# Editing a nanobody against a metallopeptidase

How can a nanobody grip a surface that is both oily and charged? This largely helical site on a metallopeptidase mixes leucines, isoleucines and a phenylalanine with acidic and basic side chains. Covering the nonpolar parts can favor binding, but burying a polar group without a partner carries a cost.

All structures and binding outcomes here come from computation, not measurement.

Target sequence, possibly one domain of the enzyme: MGHERMAEQLGVTVVSGYPPHGWWGSYDPDRHRIMIRPDLGYIQARSTIWHELGHAHYQHVGCTPKQERQARMWAARHLITPSAFVDAARITDDLISIAHRLSVMPDDVRHFEQSLTLDELLHLRKEINKAHE

Starting nanobody: QVQLQESGGGLVQAGGSLRLSCKASGINLYLYYTTWYRQAPGKERELVALILSTGRTLTVDSVKGRFTISRDNVQNTVYLEMNNLKPEDTAVYYCNANKGFRDNDYWGQGTQVTVSS

Folding the sequences together gives this model.
């Protein structure tokens, strides 16, 4: 599902603007509104939109470390599918190279890894090391 | 040259505790997934616990609540703290390091843990 459809489902609008403190994006729970800096590249903007959608999904009203971790992992699971991760990881171990192949930020890959259960991690490892065809 | 060296094994009574250490040289373990495996005689090697490069830990259900994996980045060492040991925990314990998902493993020589009834 694309981030535009997710925003629609969550009743959230996305606007351009300059969040406080030089942040790339912000979520306003009172207005149900996400603000994204207009000067971000495509990958940066998409990653930031998904992060702010995480705050909307969890109905965060604060900015605690726990809330940030929740939003990051939720965003990573929408930015990265298990099958796409397997395809990228079959080619390279390098985190930066994986992120480039997936068109995501390096931190999105880290957060994807952090979101995995033991069973998921073992399954992905098996798929990555399977002989092709 | 990469080396992983396990230590801390031995003979212990049921209900006792041991702490295994896996000290690395030639790599920085904080860049790797580090996994403890064990192998009892006549059985296949099985995963026990792992610690991700990020520090997140995962343990198998059979040892959950009894075993704890941790990492000291300054000492470049991963530990397995084993409490309430049972005879079925008797095995050679192996340290493994890899960069995550691909098969590109470094293995230690193993350390024997024997739990007597």
């Amino acid at each position: 599902m694309g981030h535009e459809r997710m925003a629609e489902q969550l009743g959230v609008t996305v606007v351009s603007g300059y969040p406080p403190h030089g942040w790339w994006g912000s979520y306003d729970p009172d207005r149900h509104r996400i603000m994204i800096r207009p000067d971000l590249g495509y990958i940066q903007a998409r990653s930031t939109i998904w992060h702010e959608l995480g705050h909307a999904h969890y109905q965060h009203v604060g900015c605690t470390p726990k809330q940030e971790r929740q939003a990051r992992m939720w965003a990573a699971r929408h930015l990265i599918t298990p099958s796409a991760f397997v395809d990228a990881a079959r080619i390279t171990d390098d985190l930066i190279s994986i992120a480039h192949r997936l068109s995501v930020m390096p931190d999105d890959v880290r957060h994807f890894e952090q979101s995995l259960t033991l069973d998921e991690l073992l399954h992905l490892r098996k798929e990555i090391n399977k002989a092709h065809e | 040259q990469v080396q992983l060296q396990e230590s801390g094994g031995g003979l212990v009574q049921a209900g006792g505790s041991l702490r295994l250490s896996c000290k690395a040289s030639g790599i920085n373990l904080y860049l790797y997934y580090t996994t403890w495996y064990r192998q009892a005689p006549g059985k296949e090697r099985e995963l026990v616990a792992l610690i991700l490069s990020t520090g997140r830990t995962l343990t198998v259900d059979s040892v959950k609540g009894r075993f704890t994996i941790s990492r000291d980045n300054v000492q470049n060492t991963v530990y397995l703290e084993m409490n309430n040991l049972k005879p079925e925990d008797t095995a050679v314990y192996y340290c493994n390091a890899n960069k995550g998902f691909r098969d590109n493993d470094y293995w230690g020589q193993g350390t024997q843990v024997t739990v007597s009834s």

Numbering is sequential along each chain, not by an antibody scheme. Edits are always in the binder, and each variant is made from and compared with the best design so far.

## Variant 1: Asn98→Arg and Asp103→Arg

In the binder's CDR3 loop, Asn98 grazes target Arg125, while Asp103 packs against target Asn129 and hydrogen-bonds to it through side chain and backbone. What do two arginines do here?

Prediction: Binding is improved, and both edits are kept. Arg98 lies against target Arg125 despite their like charges, and Arg103 retains only the backbone bond. These contacts do not explain the gain.

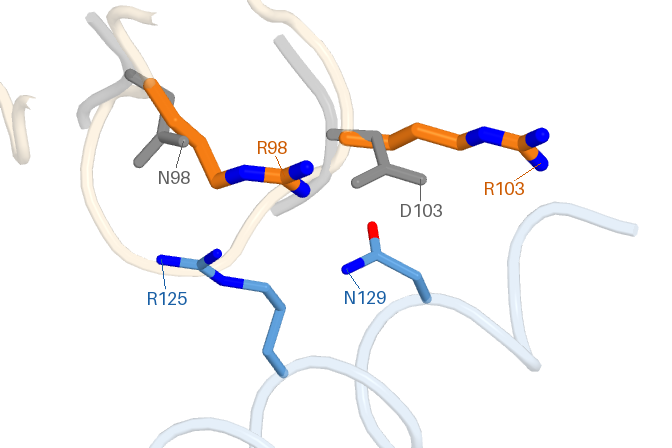
Asn98→Arg and Asp103→Arg near target Arg125 and Asn129, with old side chains gray, new ones orange and target residues blue. Here and below, any dashes link polar atoms that lie close in one sampled model; the text follows the consensus of the predictions, so the two can differ.

## Variant 2: Tyr33→Phe and Leu52→Thr

Tyr33 in CDR1 hydrogen-bonds to target Glu113. Leu52 in CDR2 brushes target Glu113, Gln114 and Leu121. How does the design fare with both trimmed?

Prediction: It scores below the best design so far and is dropped. Phe33 packs against target Glu113 and Leu121 but cannot make the hydrogen bond, Thr52 makes only faint contact, and binder Phe101 loses its packing on Glu113. Either edit could be responsible.

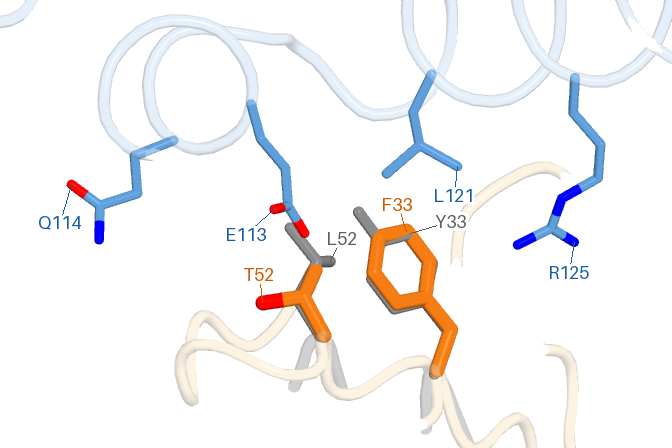
Tyr33→Phe and Leu52→Thr with target Glu113, Gln114, Leu121 and Arg125.

## Variant 3: Arg56→His and Gly100→Arg

Arg56 in CDR2 rests on target Gln114 and hydrogen-bonds to the backbone of Gln114 and Leu116. Gly100 in CDR3 hardly reaches target Arg125. What follows from shrinking one and enlarging the other?

Prediction: The pair is predicted to be beneficial and is carried forward. His56 keeps the Gln114 contacts. Arg100 forms a salt bridge with target Glu113, bonds to the backbone of Asp93 and packs against Leu95. Pairing with an acid plausibly helps, though the edits are not separated.

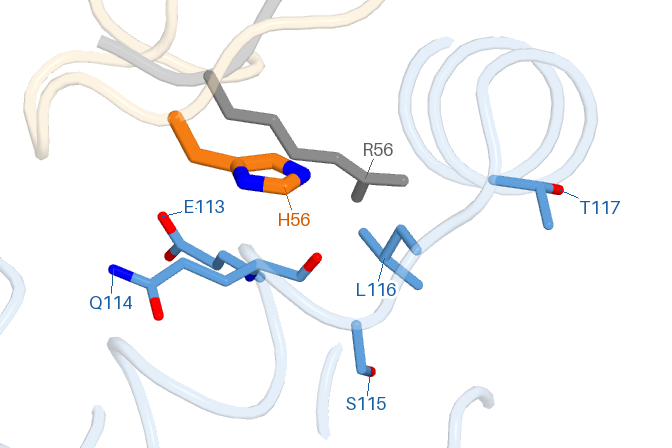
Arg56→His beside target Glu113, Gln114, Ser115, Leu116 and Thr117.

## Variant 4: Phe101→Tyr

Phe101 in CDR3 nestles among target Phe85, Glu113, Leu116, Leu121, Leu124, Arg125 and Ile128, its backbone bonded to Asn129. What does adding a hydroxyl do?

Prediction: Binding is reduced, so phenylalanine stays. Tyr101 hydrogen-bonds to target Glu113 but loses contact with the leucines. The new bond may not repay the cost of placing a hydroxyl in a largely nonpolar pocket.

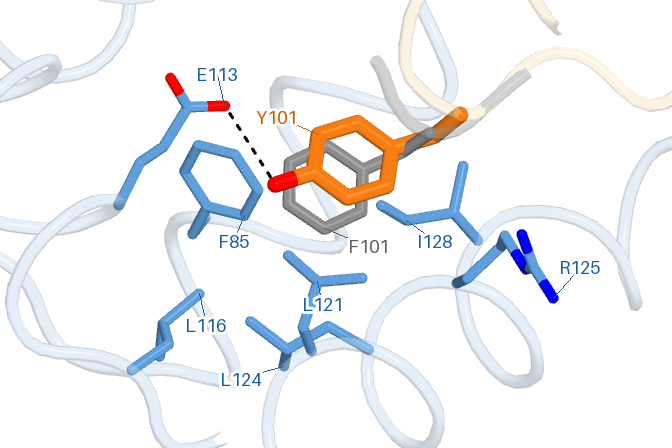
Phe101→Tyr among target Phe85, Glu113, Leu116, Leu121, Leu124, Arg125 and Ile128.

## Variant 5: Leu52→Arg and Phe101→Ser

Binder Leu52 lightly touches target Glu113, Gln114 and Leu121, and Phe101 fills the pocket lined by target Phe85 and Ile128. How do polar replacements compare?

Prediction: The variant scores far below the best design so far and is discarded. No reliable bound arrangement emerges. Emptying the pocket is a likely cause, though the bulky, charged Arg52 may contribute.

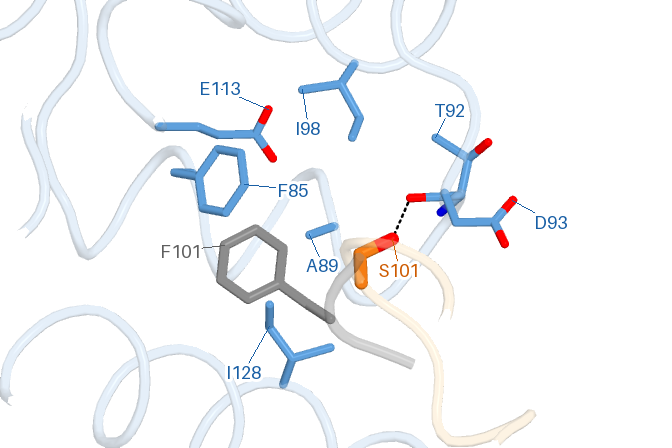
Phe101→Ser with target Phe85, Ala89, Thr92, Asp93, Ile98, Glu113 and Ile128.

## Variant 6: Tyr33→Phe

Binder Tyr33 now packs against target Leu121 as well as bonding to Glu113. What happens when only its hydroxyl is removed?

Prediction: This edit is predicted to be beneficial and is retained. Phe33 only skims those residues. Binder Leu52 settles against target Leu121 and Arg102 regains a bond to the backbone of target Arg90, while Phe101 loses target Leu116 and Leu124. Perhaps the hydroxyl is dispensable with Arg100 now available to pair with Glu113.

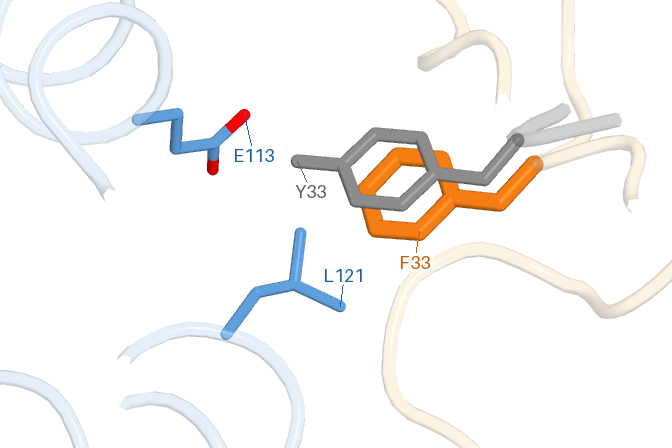
Tyr33→Phe beside target Glu113 and Leu121.

## Variant 7: Leu50→His and Arg102→Leu

Leu50 in CDR2 packs against target Leu121. Arg102 in CDR3 lies on target Asp93 and hydrogen-bonds to the backbone of Ala89 and Arg90. What if the first turns polar and the second nonpolar?

Prediction: Binding is greatly reduced, and neither edit is kept. The complex cannot be modelled with confidence. Histidine may suit the leucine contact poorly, and a leucine side chain cannot donate arginine's hydrogen bonds; either could matter.

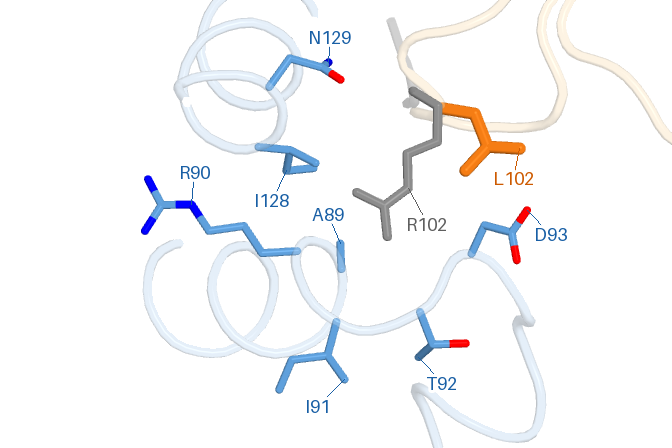
Arg102→Leu with target Ala89, Arg90, Ile91, Thr92, Asp93, Ile128 and Asn129.

## Variant 8: Leu52→Thr and Asp105→Gln

Binder Leu52 now presses on target Glu113 and Leu121, while Asp105 in CDR3 has no lasting target contact. What is the effect of a smaller residue at 52 and no charge at 105?

Prediction: The variant scores above the best design so far and replaces it. Thr52 just grazes target Leu121, Gln105 stays clear of the target, and binder His56 gains a bond to the backbone of target Leu116. A smaller neighbor may let His56 settle, but the charge change could also count. Thr52 fares differently than in variant 2, so context seems to matter.

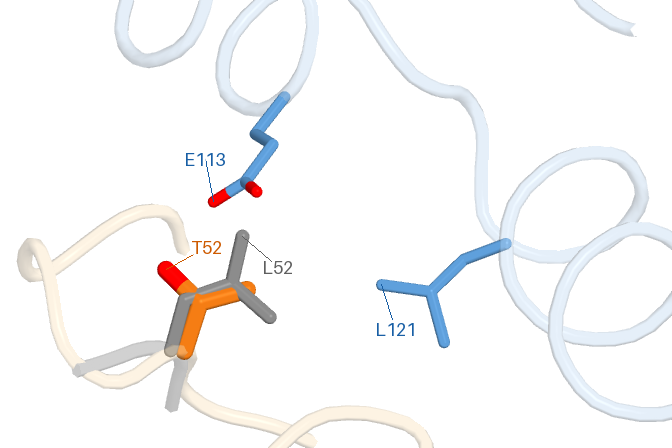
Leu52→Thr beside target Glu113 and Leu121.

## Variant 9: Thr52→Leu and His56→Gln

Binder Thr52 skims target Leu121. His56 packs against target Gln114 and bonds to the backbone of Gln114 and Leu116. Where do leucine and glutamine leave the design?

Prediction: Binding is reduced, so Thr52 and His56 remain. Leu52 regains its packing, but Gln56 makes neither backbone bond, and binder Leu58 loses target Leu121. The missing bonds are a plausible, unisolated cause.

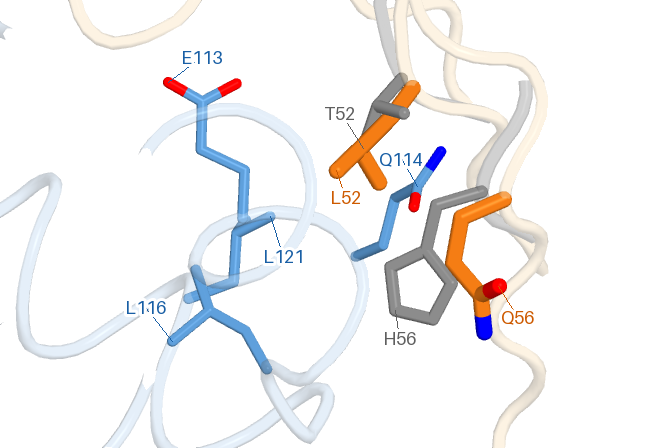
Thr52→Leu and His56→Gln with target Glu113, Gln114, Leu116 and Leu121.

## Variant 10: Arg100→His

Binder Arg100 now forms salt bridges with target Asp93 and Glu113 and bonds to the Asp93 backbone. How does histidine compare?

Prediction: The edit is predicted to be deleterious and is dropped. His100 touches Asp93 and hydrogen-bonds to Glu113, but the salt bridges and backbone bond vanish. Shorter and mostly uncharged, histidine probably cannot tie these acids together.

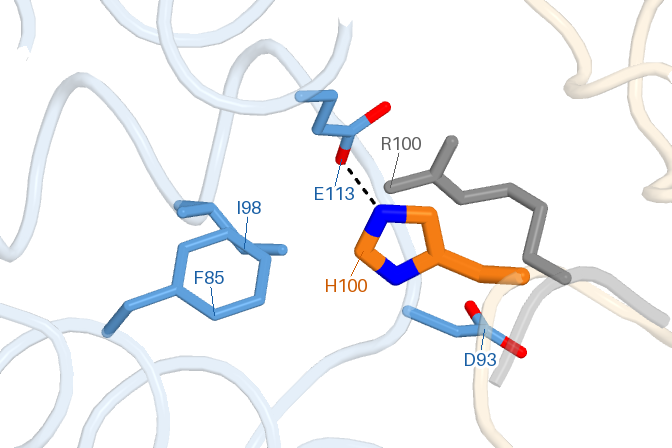
Arg100→His with target Phe85, Asp93, Ile98 and Glu113.

## Variant 11: Leu29→Val and Phe101→Tyr

Leu29 in CDR1 has no persistent target contact. Binder Phe101 now packs against target Phe85, Arg125 and Ile128. What do valine and tyrosine do in this setting?

Prediction: The pair is predicted to be roughly neutral and is not adopted. Val29 stays off the interface, while Tyr101 keeps the ring's contacts and adds packing and a hydrogen bond with target Glu113. Again, that bond brings no evident net gain.

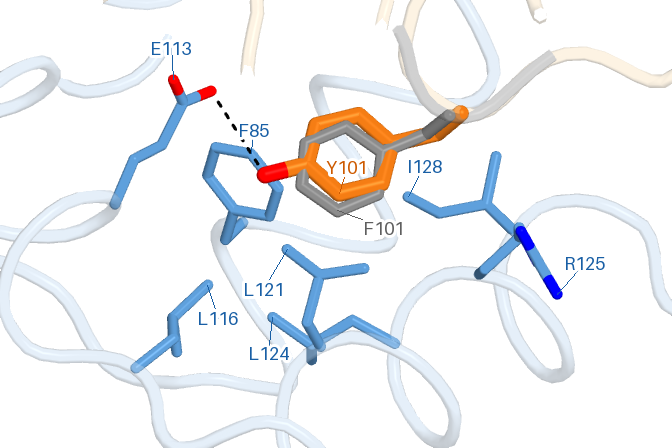
Phe101→Tyr among target Phe85, Glu113, Leu116, Leu121, Leu124, Arg125 and Ile128.

## Variant 12: Arg100→Leu and Arg102→Ile

Binder Arg100 bridges target Asp93 and Glu113, while Arg102 rests on Asp93 and bonds to the Ala89 backbone. What happens with nonpolar side chains at both?

Prediction: Binding is sharply reduced, and both arginines stay. The model finds no dependable placement for the nanobody, probably because the target's acids and backbone oxygens lose their partners.

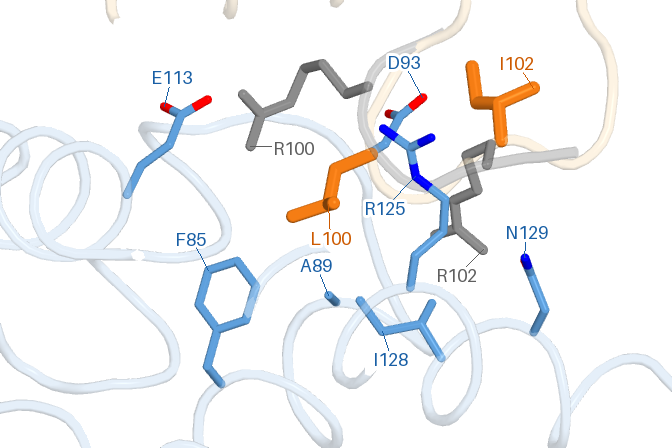
Arg100→Leu and Arg102→Ile with target Phe85, Ala89, Asp93, Glu113, Arg125, Ile128 and Asn129.

## Variant 13: Ser53→Asp

Ser53 in CDR2 makes no consistent contact with the target. Does a negative charge here matter?

Prediction: Binding is essentially unchanged, and serine is retained. Asp53 comes close to the like-charged target Glu113, but water may screen the repulsion at this edge of the interface.

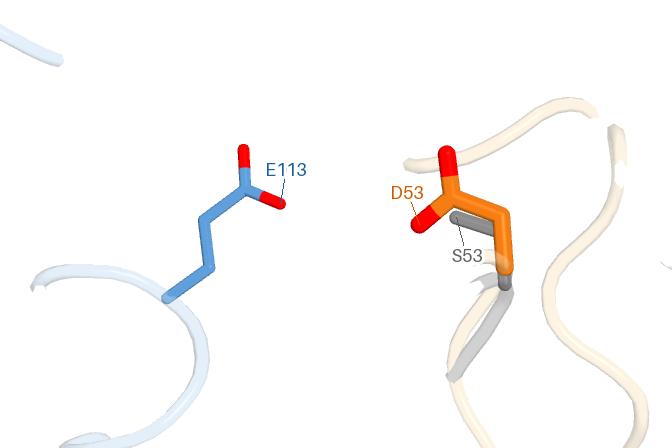
Ser53→Asp near target Glu113.

## Variant 14: Leu58→Gln and Arg103→Gln

Leu58 in CDR2 covers target Thr117, Leu118 and Leu121. Binder Arg103 lies against target Asn129 and bonds to its backbone. How do two glutamines fare?

Prediction: They score below the best design so far and are set aside. Gln58 bonds to the backbone of target Leu116 but leaves Leu121, while binder His56 loses its own Leu116 bond. Gln103 keeps only the packing. Giving up nonpolar contact and two bonds for one new bond seems a poor trade.

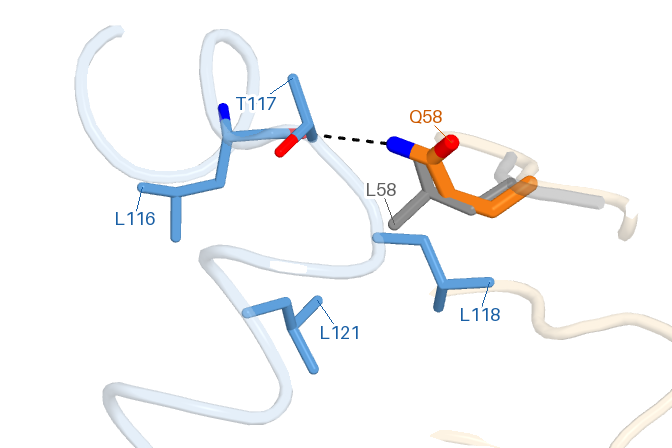
Leu58→Gln with target Leu116, Thr117, Leu118 and Leu121.

## Variant 15: Leu50→Pro and Arg100→Ile

Binder Leu50 sits against target Leu121, and Arg100 pairs with target Asp93 and Glu113. What do proline and isoleucine do?

Prediction: The combination is predicted to be strongly deleterious and is discarded. No trustworthy complex is obtained. Isoleucine cannot form salt bridges, and proline may distort the strand leading into CDR2.

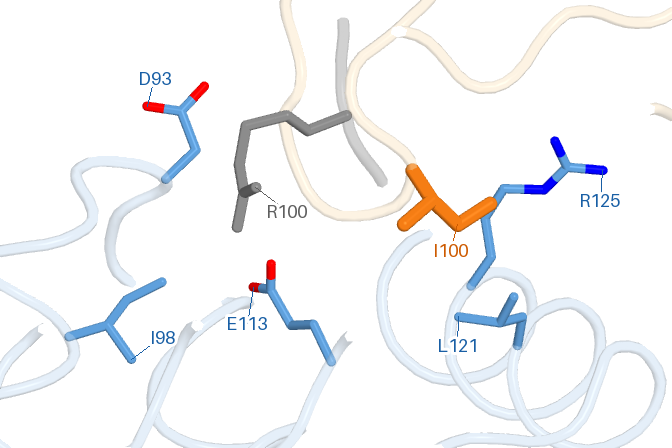
Arg100→Ile with target Asp93, Ile98, Glu113, Leu121 and Arg125.

## Variant 16: Leu50→Gln and Phe101→Tyr

Binder Leu50 contacts target Leu121, and Phe101 contacts target Phe85, Arg125 and Ile128. What results when both gain a polar group?

Prediction: The variant scores far below the best design so far and is dropped. Gln50 hardly touches Leu121. Tyr101 adds contact with Leu121 and bonds to Glu113, while binder Arg100 loses its salt bridge with target Asp93. Since tyrosine is tolerated in variant 11, Gln50 is the likelier cause.

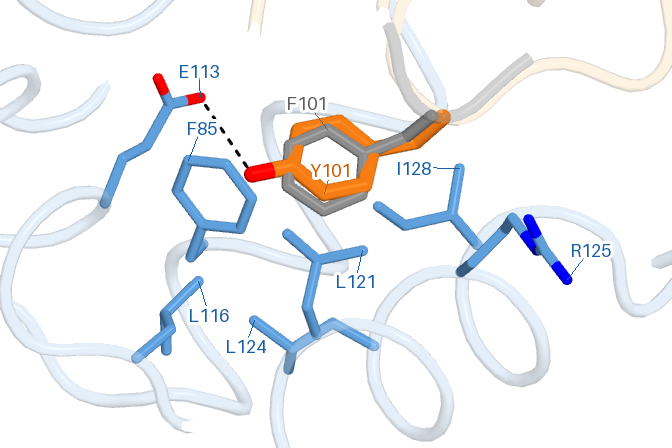
Phe101→Tyr among target Phe85, Glu113, Leu116, Leu121, Leu124, Arg125 and Ile128.

## The resulting design

Variant 8 is the best overall, with a confidently modelled interface and predicted binding far above the start. It carries Tyr33→Phe, Leu52→Thr, Arg56→His, Asn98→Arg, Gly100→Arg, Asp103→Arg and Asp105→Gln.

Final nanobody: QVQLQESGGGLVQAGGSLRLSCKASGINLYLYFTTWYRQAPGKERELVALITSTGHTLTVDSVKGRFTISRDNVQNTVYLEMNNLKPEDTAVYYCNARKRFRRNQYWGQGTQVTVSS

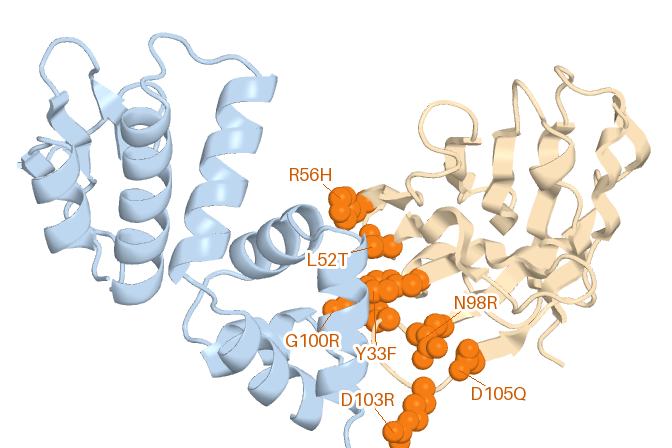
The whole final complex, with the target pale blue, the binder pale orange and side chains that differ from the start as orange spheres.

## What this target wants from a binder

The predictions favor an aromatic ring flanked by arginines in CDR3. Binder Phe101 packs against target Phe85, Arg125 and Ile128, and tyrosine offers no advantage there. Arg100 pairs with target Asp93 and Glu113, while Arg102 and Arg103 bond to the target backbone at Ala89 and Asn129. Arg98 is accommodated beside target Arg125.

They also favor nonpolar cover for target Leu118 and Leu121, supplied by binder Leu50, Leu58 and framework Leu47, with His56 bonding to the backbone of target Gln114 and Leu116. Once Arg100 and His56 are present, phenylalanine is preferred at binder position 33, and threonine appears to suit 52.

The edits to avoid, judging mostly from paired changes, are a small polar residue at binder position 101, loss of arginine at 100 or 102, polar residues at 50 or 58, and proline at 50.